The target is a DUF433 domain-containing protein from the Bacteroidota/Chlorobiota group, and the sequence used may cover just one domain. Its binding site combines helices and loops, with charged side chains set among hydrophobic ones.

Target sequence: MLTLSVVTPEKKKQIGLTDMNEWQKRITINPDQCGGRPCIRGLRIRVIDILDLLAAGLNQDEILDELPDLEKEDILAALKYASKKLDHPVIAA

The starting binder is a nanobody: QVQLQESGGGLVQAGGSLRLSCAASGSISRFHNMGWYRQAPGKQREFVAISGFGSPDYAGSVKGRFTISRDNAKNTVYLQMNSLEPEDTAVYYCNVQTSREDYWGQGTQVTVSA

Structure prediction before any mutation:
């Protein structure tokens, strides 16, 4: 009699385990690329490159036109990453 | 394809300054990253500076002494190196990063004598 207990690989996304992964999967850090800075999906496009384009007044469609390897979700991921990194106390000036 | 032409290396005394230039031609946009790496004899190539559309970034060892700048009309990146030290002696490589690939120059020697 086989009594193995099998945990199915259908570990369901509906139990909330995917919330951290959707945008985080789009952020790559490779010490050999981009000076080790956060980049998008292994591309040579830094998170800060996207932020600088937004700050210069480009909207998402314009950014996608200029950097066609990006997806809309990449721009959102860059914003989310930056938001989490900036959420800390500023002690000096 | 991207072709890179570096210039500006040479011999300089400690405390001196040099300005490196790298002109890029081919399929490059002002939204692609351009930068500088360096390799001293017997060491791995290391990051020096990168210039994208906006904010530049630097290795900690060169902050405050080196300034990267860019002329998008000429597709040219510059590295102004001030307060040079003997430890800055290396071959300096220009780098262009299109979205999926890196392109490298052949390198220019910088030698800083005591």
């Amino acid at each position: 009699m086989l009594t193995l207990s099998v945990v199915t690989p259908e570990k369901k996304k509906q139990i909330g385990l995917t919330d951290m992964n959707e945008w985080q999967k789009r952020i790559t850090i490779n010490p050999d690329q981009c000076g080790g800075r956060p980049c998008i999906r292994g591309l040579r496009i830094r998170v800060i490159d996207i932020l600088d384009l937004l700050a210069a007044g480009l909207n998402q469609d314009e950014i996608l036109d200029e950097l066609p390897d990006l997806e809309k979700e990449d721009i959102l991921a860059a914003l989310k990453y930056a938001s989490k990194k900036l959420d800390h106390p500023v002690i000096a000036a | 394809q991207v072709q890179l032409q570096e210039s500006g290396g040479g011999l300089v005394q400690a405390g001196g300054s040099l300005r490196l230039s790298c002109a890029a031609s081919g399929s490059i946009s002002r939204f692609h990253n351009m930068g500088w790496y360096r390799q001293a004899p017997g060491k791995q190539r290391e990051f020096v500076a990168i210039s994208g559309f906006g904010s530049p970034d630097y290795a900690g060892s060169v902050k405050g002494r080196f300034t990267i700048s860019r002329d998008n009309a000429k597709n040219t990146v510059y590295l102004q190196m001030n307060s040079l030290e003997p430890e800055d002696t290396a071959v300096y490589y220009c780098n262009v990063q299109t979205s999926r690939e890196d392109y490298w120059g052949q390198g220019t020697q910088v030698t800083v004598s005591a």

All structures and effects described here are computed predictions, assessed at the interface rather than measured. Numbering runs sequentially along each chain, not by an antibody scheme. Mutations are always in the binder, and each variant is built on and compared with the incumbent, the best design so far.

The first variant combines D57L, Y58T and R100F. In CDR2, D57 forms a salt bridge with target R37, which Y58 only grazes. In CDR3, R100 lies against target L43 and pairs with target D69. Computed binding goes down sharply, and no reliable pose emerges. Trading both charged side chains for hydrophobic ones may leave their partners uncompensated.

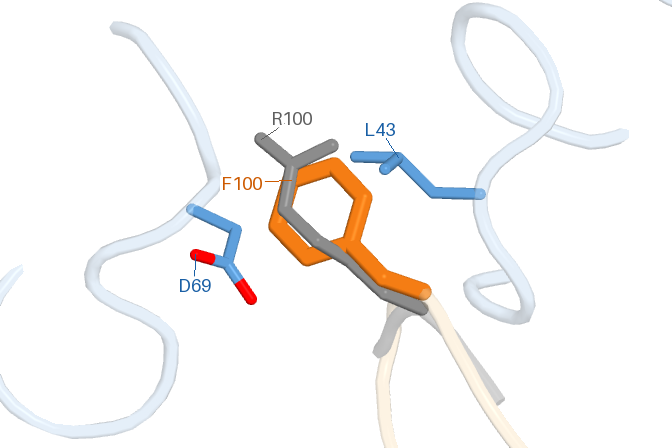
R100F beside target L43 and D69, with the old side chain gray, the new one orange and target residues blue. In every panel, a dashed line is a polar contact in that particular model; a bond that most other predictions lack is treated as absent in the text.

Next come N33S, D57Y and Y58W. N33, in CDR1, hydrogen-bonds to target D49 and the backbone of target R44, while D57 and Y58 face target R37. The variant underperforms badly in silico and has no dependable placement. The salt bridge is again removed, and two large rings may be hard to accommodate here.

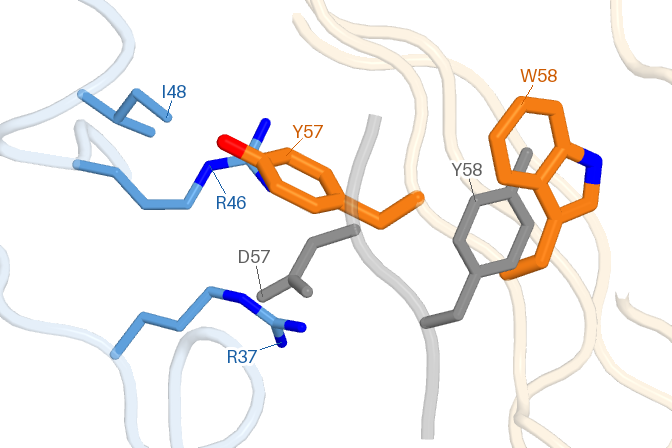
D57Y and Y58W with target R37, R46 and I48.

F53L and R100Y alter separate loops. Binder F53, in CDR2, rests on helical target residues D52, L53 and A56, and R100 meets target L43 and D69. By the model, this pair is much less likely to bind. The pose is uncertain, but leucine offers less surface to the helix, and tyrosine cannot supply arginine's charge.

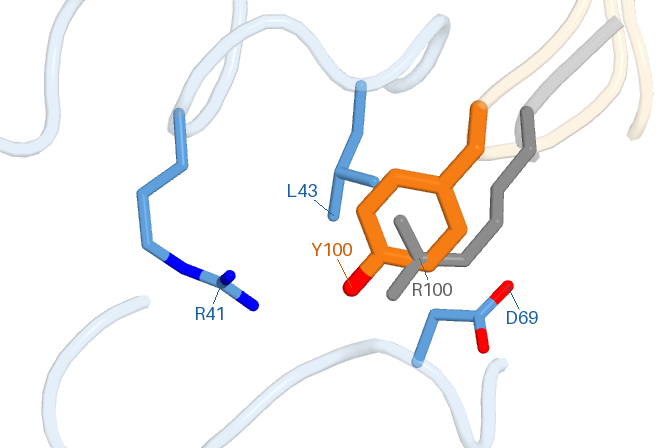
R100Y near target R41, L43 and D69.

R100Y is then paired with S55R. In CDR2, S55 hydrogen-bonds through its backbone to target R46 and D52, adds a side-chain bond to that aspartate, and touches target I48. The pair is predicted to weaken binding greatly, leaving no credible complex. Arginine may crowd this spot and repel target R46, although R100Y could also be responsible.

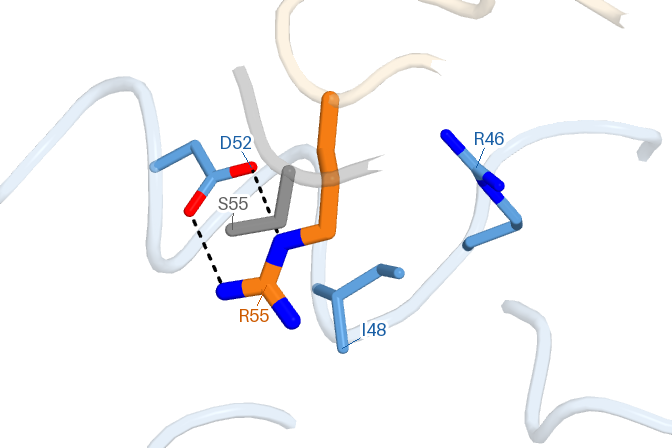
S55R among target R46, I48 and D52.

Another variant carries I50W, F53H and S99R. In CDR2, I50 leans on target R46 and F53 on the helix around target L53. S99, in CDR3, shares a backbone-to-backbone hydrogen bond with target R44 and touches target I45 and D69. Computed binding falls steeply. No trustworthy pose identifies the cause, though tryptophan adds considerable bulk and histidine makes a hydrophobic contact more polar.

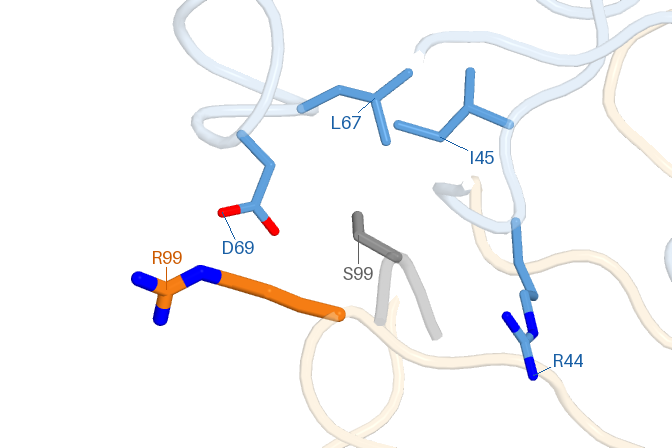
S99R near target R44, I45, L67 and D69, with the variant overlaid on the earlier pose.

F53L and R100Y return alongside T98A. F53 covers the target helix, R100 pairs with target D69, and T98, in CDR3, just brushes target R44. The trio falls far short of the incumbent in silico, again without a settled pose. Trimming a marginal contact apparently cannot offset the other two mutations.

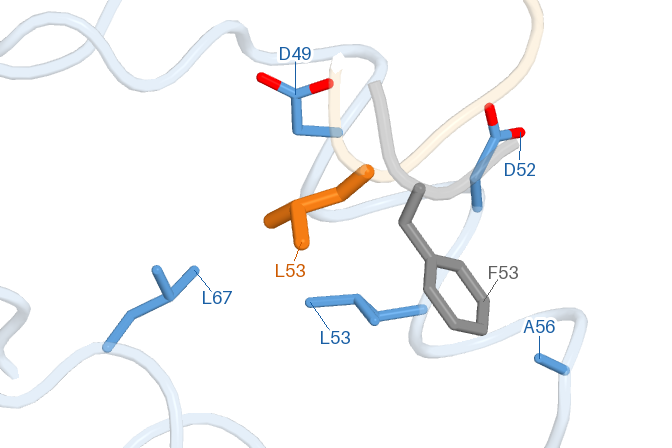
F53L with target D49, D52, L53, A56 and L67.

G52I and G54N add side chains to CDR2. Binder G52 sits at the edge of contact with target R46 and D49, and G54 with target D52. The model finds this variant far less likely to bind and cannot place it reliably. Glycine may matter here because it allows tight turns and a close approach.

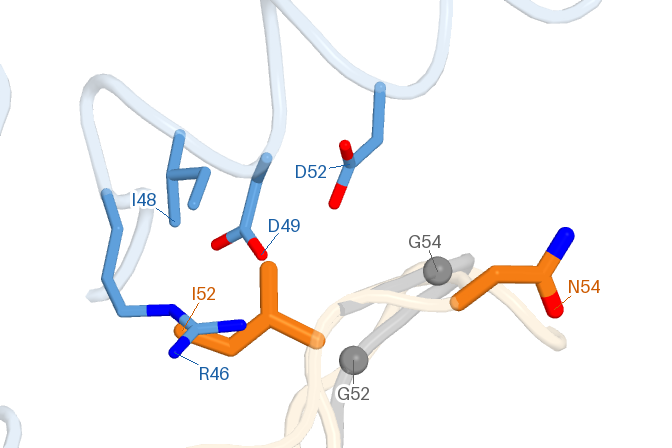
G52I and G54N near target R46, I48, D49 and D52, with the variant overlaid on the earlier pose.

N33Y comes with R100K. N33 bonds to target D49 and the target R44 backbone, while R100 contacts target L43 and D69. Computed binding drops heavily, with no convincing pose. Lysine keeps the positive charge, so suspicion falls on the bulk of tyrosine or the loss of arginine's particular shape.

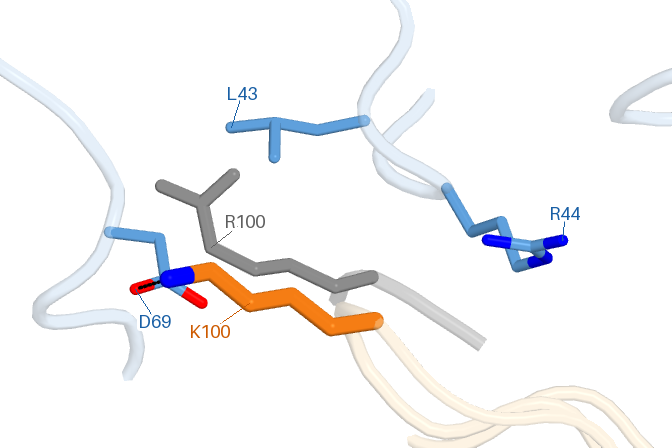
R100K beside target L43, R44 and D69.

T98S and S99R change neighbors in CDR3. T98 grazes target R44, whereas S99 bonds to its backbone and touches target I45 and D69. This pair is predicted to strengthen binding greatly and becomes the incumbent. S98 now skims target D69, and R99 hydrogen-bonds to that residue through its backbone.

Elsewhere, binder H32 gains contact with target L67, framework Y37 hydrogen-bonds to target R44, and framework F47 reaches target C34. The benefit may therefore come from a resettled interface, since R99 shows no salt bridge. Neither mutation is isolated, but the earlier loss with S99R now seems more likely to reflect its companions.

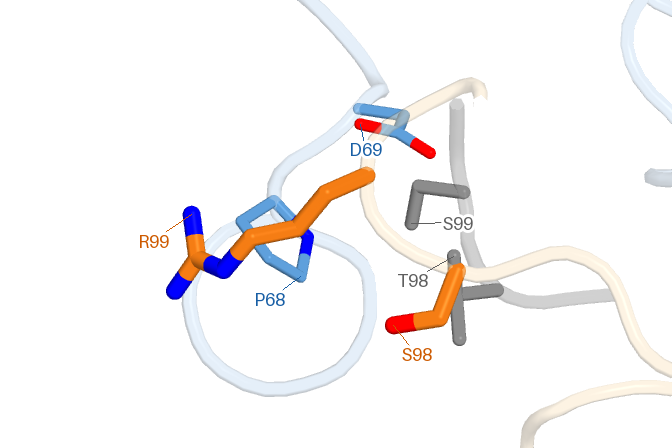
S99R and T98S near target P68 and D69, with the old binder overlaid on the new pose.

On this background come S29N, F53Y and Q97D. S29, in CDR1, lightly touches target E66, and F53 lies on the target helix. Q97, in CDR3, rests against target L43 and R44 and bonds to the latter's backbone. The variant underperforms by a wide margin in silico and lacks a reliable pose. Aspartate is shorter than glutamine and cannot donate a side-chain hydrogen bond, which may contribute.

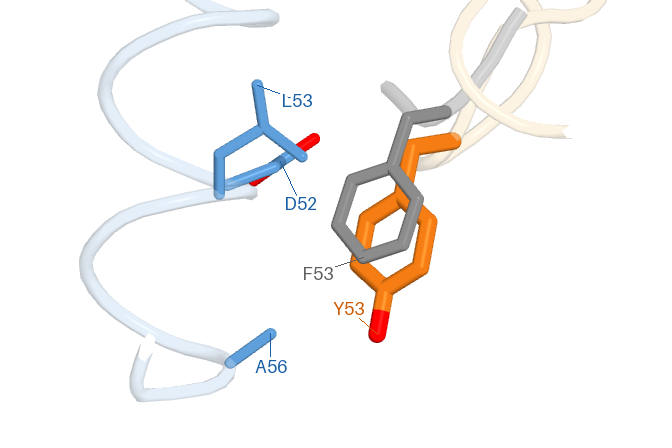
F53Y against target D52, L53 and A56.

The next pair is S29V and G54N. S29 is only just in reach of target E66, and G54 now bonds through its backbone to target D49. Computed binding goes down markedly, and the placement becomes doubtful. G54N features in a second loss, consistent with a backbone geometry that prefers glycine.

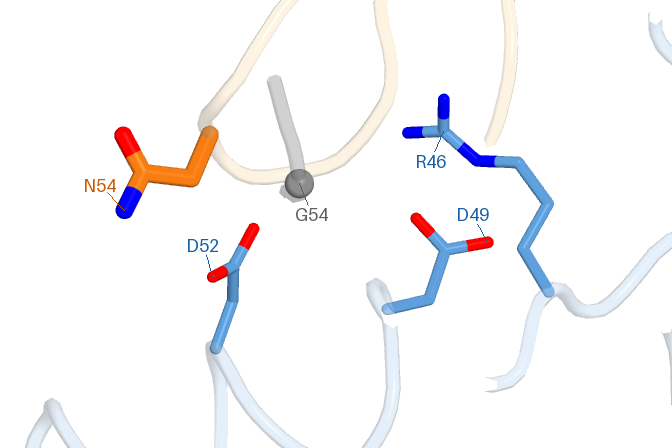
G54N near target R46, D49 and D52.

S55L and D57P both lie in CDR2. The S55 backbone bonds to target R46 and D52, and D57 sits against target R37 in a salt bridge. The variant is much less likely to bind, by the model, which finds no firm pose. Both polar side chains disappear, and proline may also distort the neighboring backbone.

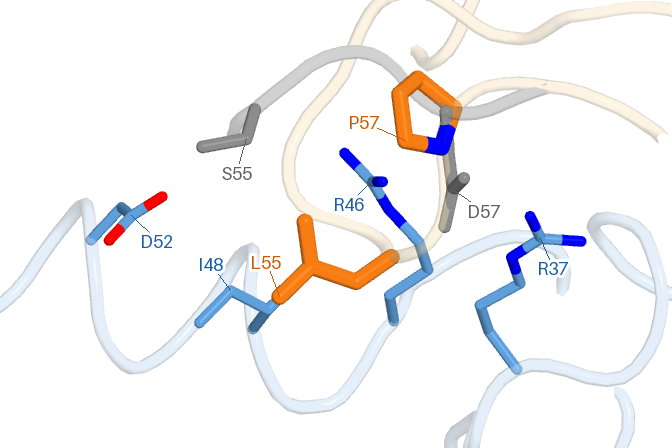
S55L and D57P near target R37, R46, I48 and D52, with the variant overlaid on the earlier pose.

N33D, D57S and D102S redistribute negative charge. N33 bonds to target D49 and the target R44 backbone. D57 pairs with target R37, and D102, in CDR3, with target R44. Together they are predicted to weaken binding severely. The complex is unresolved, but both arginines would lose their partners while a new acid faces target D49.

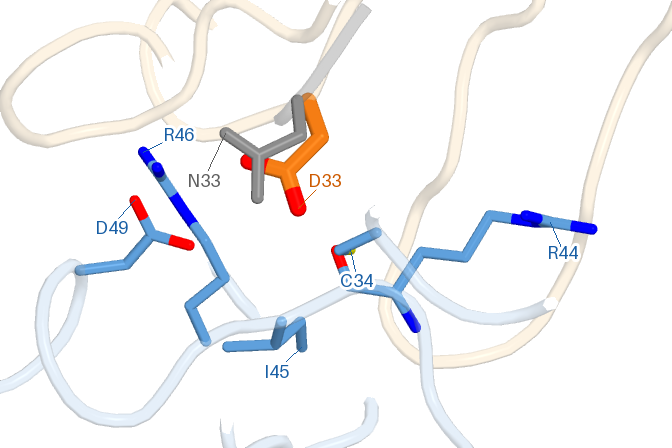
N33D among target C34, R44, I45, R46 and D49, with the variant overlaid on the earlier pose.

H32Y is combined with Y58Q. H32, in CDR1, lies against target L67, and the Y58 backbone hydrogen-bonds to target R37. Computed binding declines steeply, with no dependable pose. The old contacts do not explain this, since tyrosine could cover a leucine and glutamine retains the backbone groups.

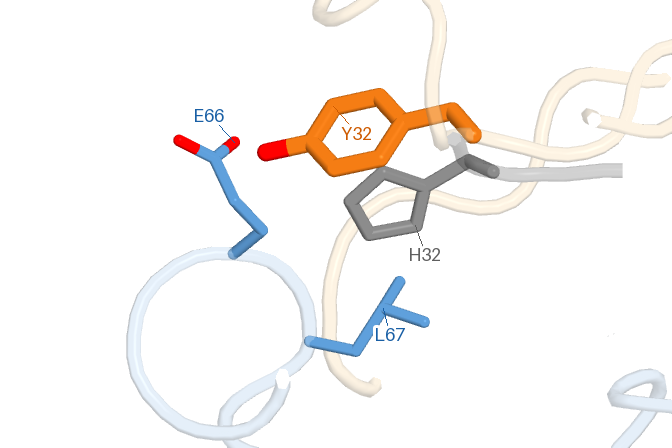
H32Y beside target E66 and L67.

I50L and S55G follow. I50 nestles against target C34 and R46, and S55 makes backbone bonds to target R46 and D52. In silico the pair does far worse than the incumbent and cannot be positioned with confidence. Leucine's different branching may spoil a close fit, or glycine may loosen the loop.

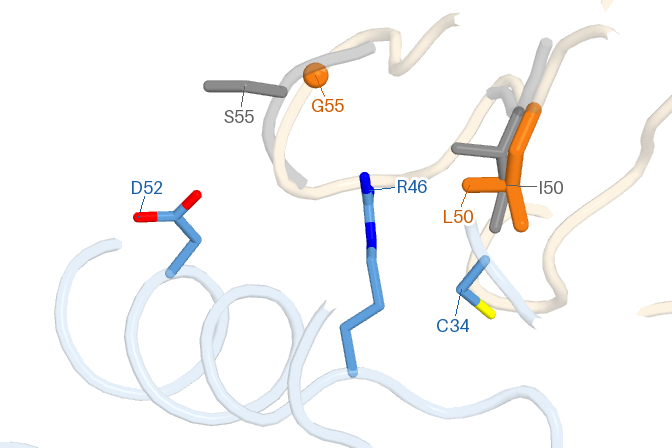
I50L and S55G with target C34, R46 and D52.

N33D reappears with P56Y and R100W. N33 bonds to target R44 and D49, and P56, in CDR2, brushes target R46. R100 now touches target D69, bonds to it through the backbone, and sits near the like charge of target R41. The model rates binding as far less likely and offers no secure pose. Any relief of that repulsion may be outweighed by added bulk or the acid beside target D49.

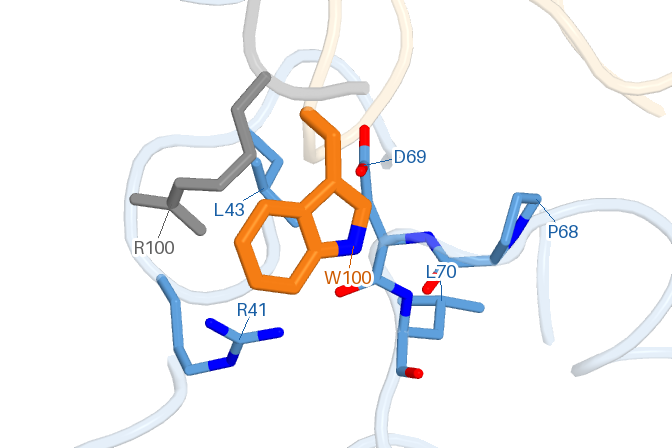
R100W near target R41, L43, P68, D69 and L70, with the variant overlaid on the earlier pose.

G54H and N95W introduce rings. The G54 backbone bonds to target D49, while N95, at the base of CDR3, touches target R44. This combination is predicted to weaken binding substantially, and its pose is unreliable. Crowding is plausible at either position.

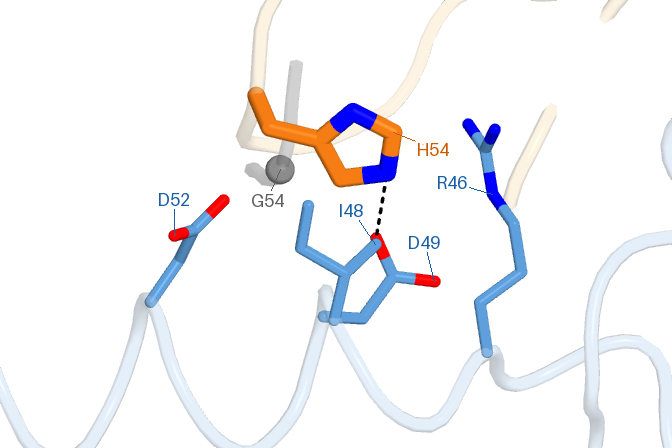
G54H among target R46, I48, D49 and D52.

H32R, N33P and Y58G arrive together. H32 contacts target L67, N33 bonds to target D49 and the target R44 backbone, and Y58 makes a backbone bond to target R37. The variant outperforms the incumbent in silico and replaces it. Binder R32 keeps the leucine contact and adds a salt bridge to target D69. P33 fits against target I45 and D49, while G58 has no consistent partner.

Framework F47 also gains target R37, although binder F31 loses target L67, F53 loses target D52, and N95 loses target R44. The new charge pair and a stiffer CDR1 may outweigh these losses, but the credit cannot be divided. The hydrogen bonds of N33 appear dispensable in this setting, so the earlier losses there may reflect the particular replacements or their companions.

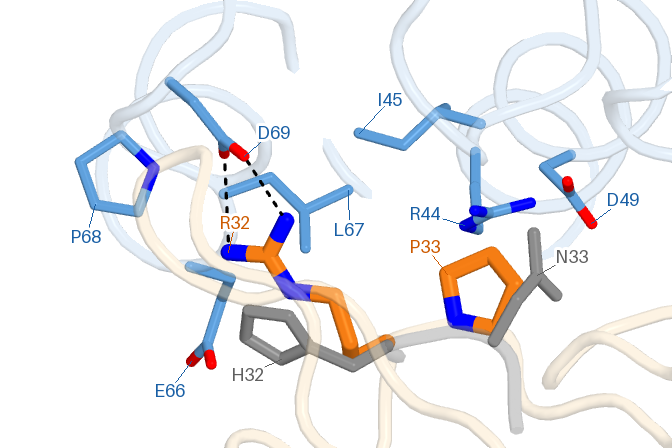
N33P and H32R with target R44, I45, D49, E66, L67, P68 and D69.

P33N restores asparagine alongside I50K and Q97L. P33 touches target I45 and D49, I50 touches target C34 and R46, and Q97 lies along target L43 and R44, bonding to the latter's backbone. Computed binding goes down sharply, with no credible pose. Asparagine served in earlier incumbents, so likelier causes are lysine's charge beside target R46 and leucine's inability to make the Q97 hydrogen bond.

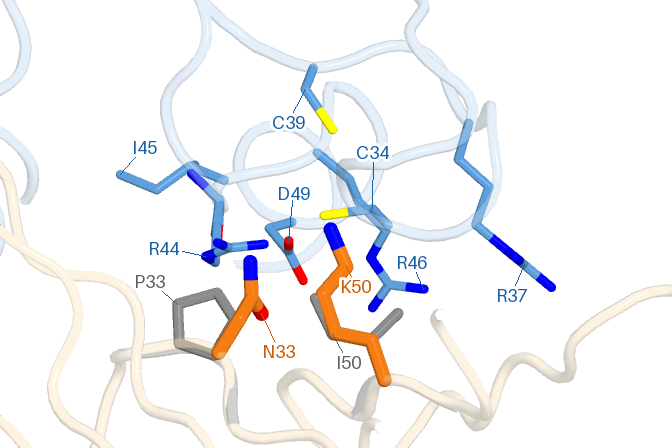
I50K and P33N near target C34, R37, R44, I45, R46 and D49, with the variant overlaid on the earlier pose.

The best design overall carries H32R, N33P, Y58G, T98S and S99R. It is predicted to bind far better than the starting nanobody, though confidence in its interface is only moderate.

Final sequence: QVQLQESGGGLVQAGGSLRLSCAASGSISRFRPMGWYRQAPGKQREFVAISGFGSPDGAGSVKGRFTISRDNAKNTVYLQMNSLEPEDTAVYYCNVQSRREDYWGQGTQVTVSA

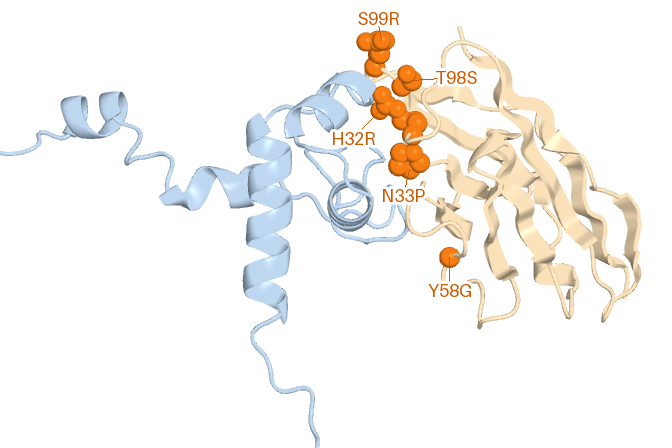
The final complex, with the target pale blue, the binder pale orange and side chains that differ from the start as orange spheres.

The predictions favor a binder that surrounds target R44 with complementary groups: an acid at 102, a tyrosine hydroxyl at 37, and a glutamine at 97 to reach its backbone. Across the acidic residues, they favor binder R32 for target D69 and small hydroxyl side chains at 29 and 55 for target E66 and D52.

The favored hydrophobic contacts are binder F31 and F53 on target L53, with F31 also reaching target L58, binder P33 on target I45, and binder F47 and I50 around target C34. Binder R100 lies against target L43 despite the nearby target R41. The S98 and R99 pair accompanies the largest predicted gain, perhaps by shaping CDR3, as neither is a main contact in the final complex.

The predictions also favor keeping binder G52, G54 and D57, although the salt bridge from D57 is not among the final contacts. They argue against bulk at binder positions 50 and 52 to 55, aromatics at 100, an acid facing target D49, and positive charge beside target R46. Because every variant changes several residues, these cautions apply most firmly to the combinations tried.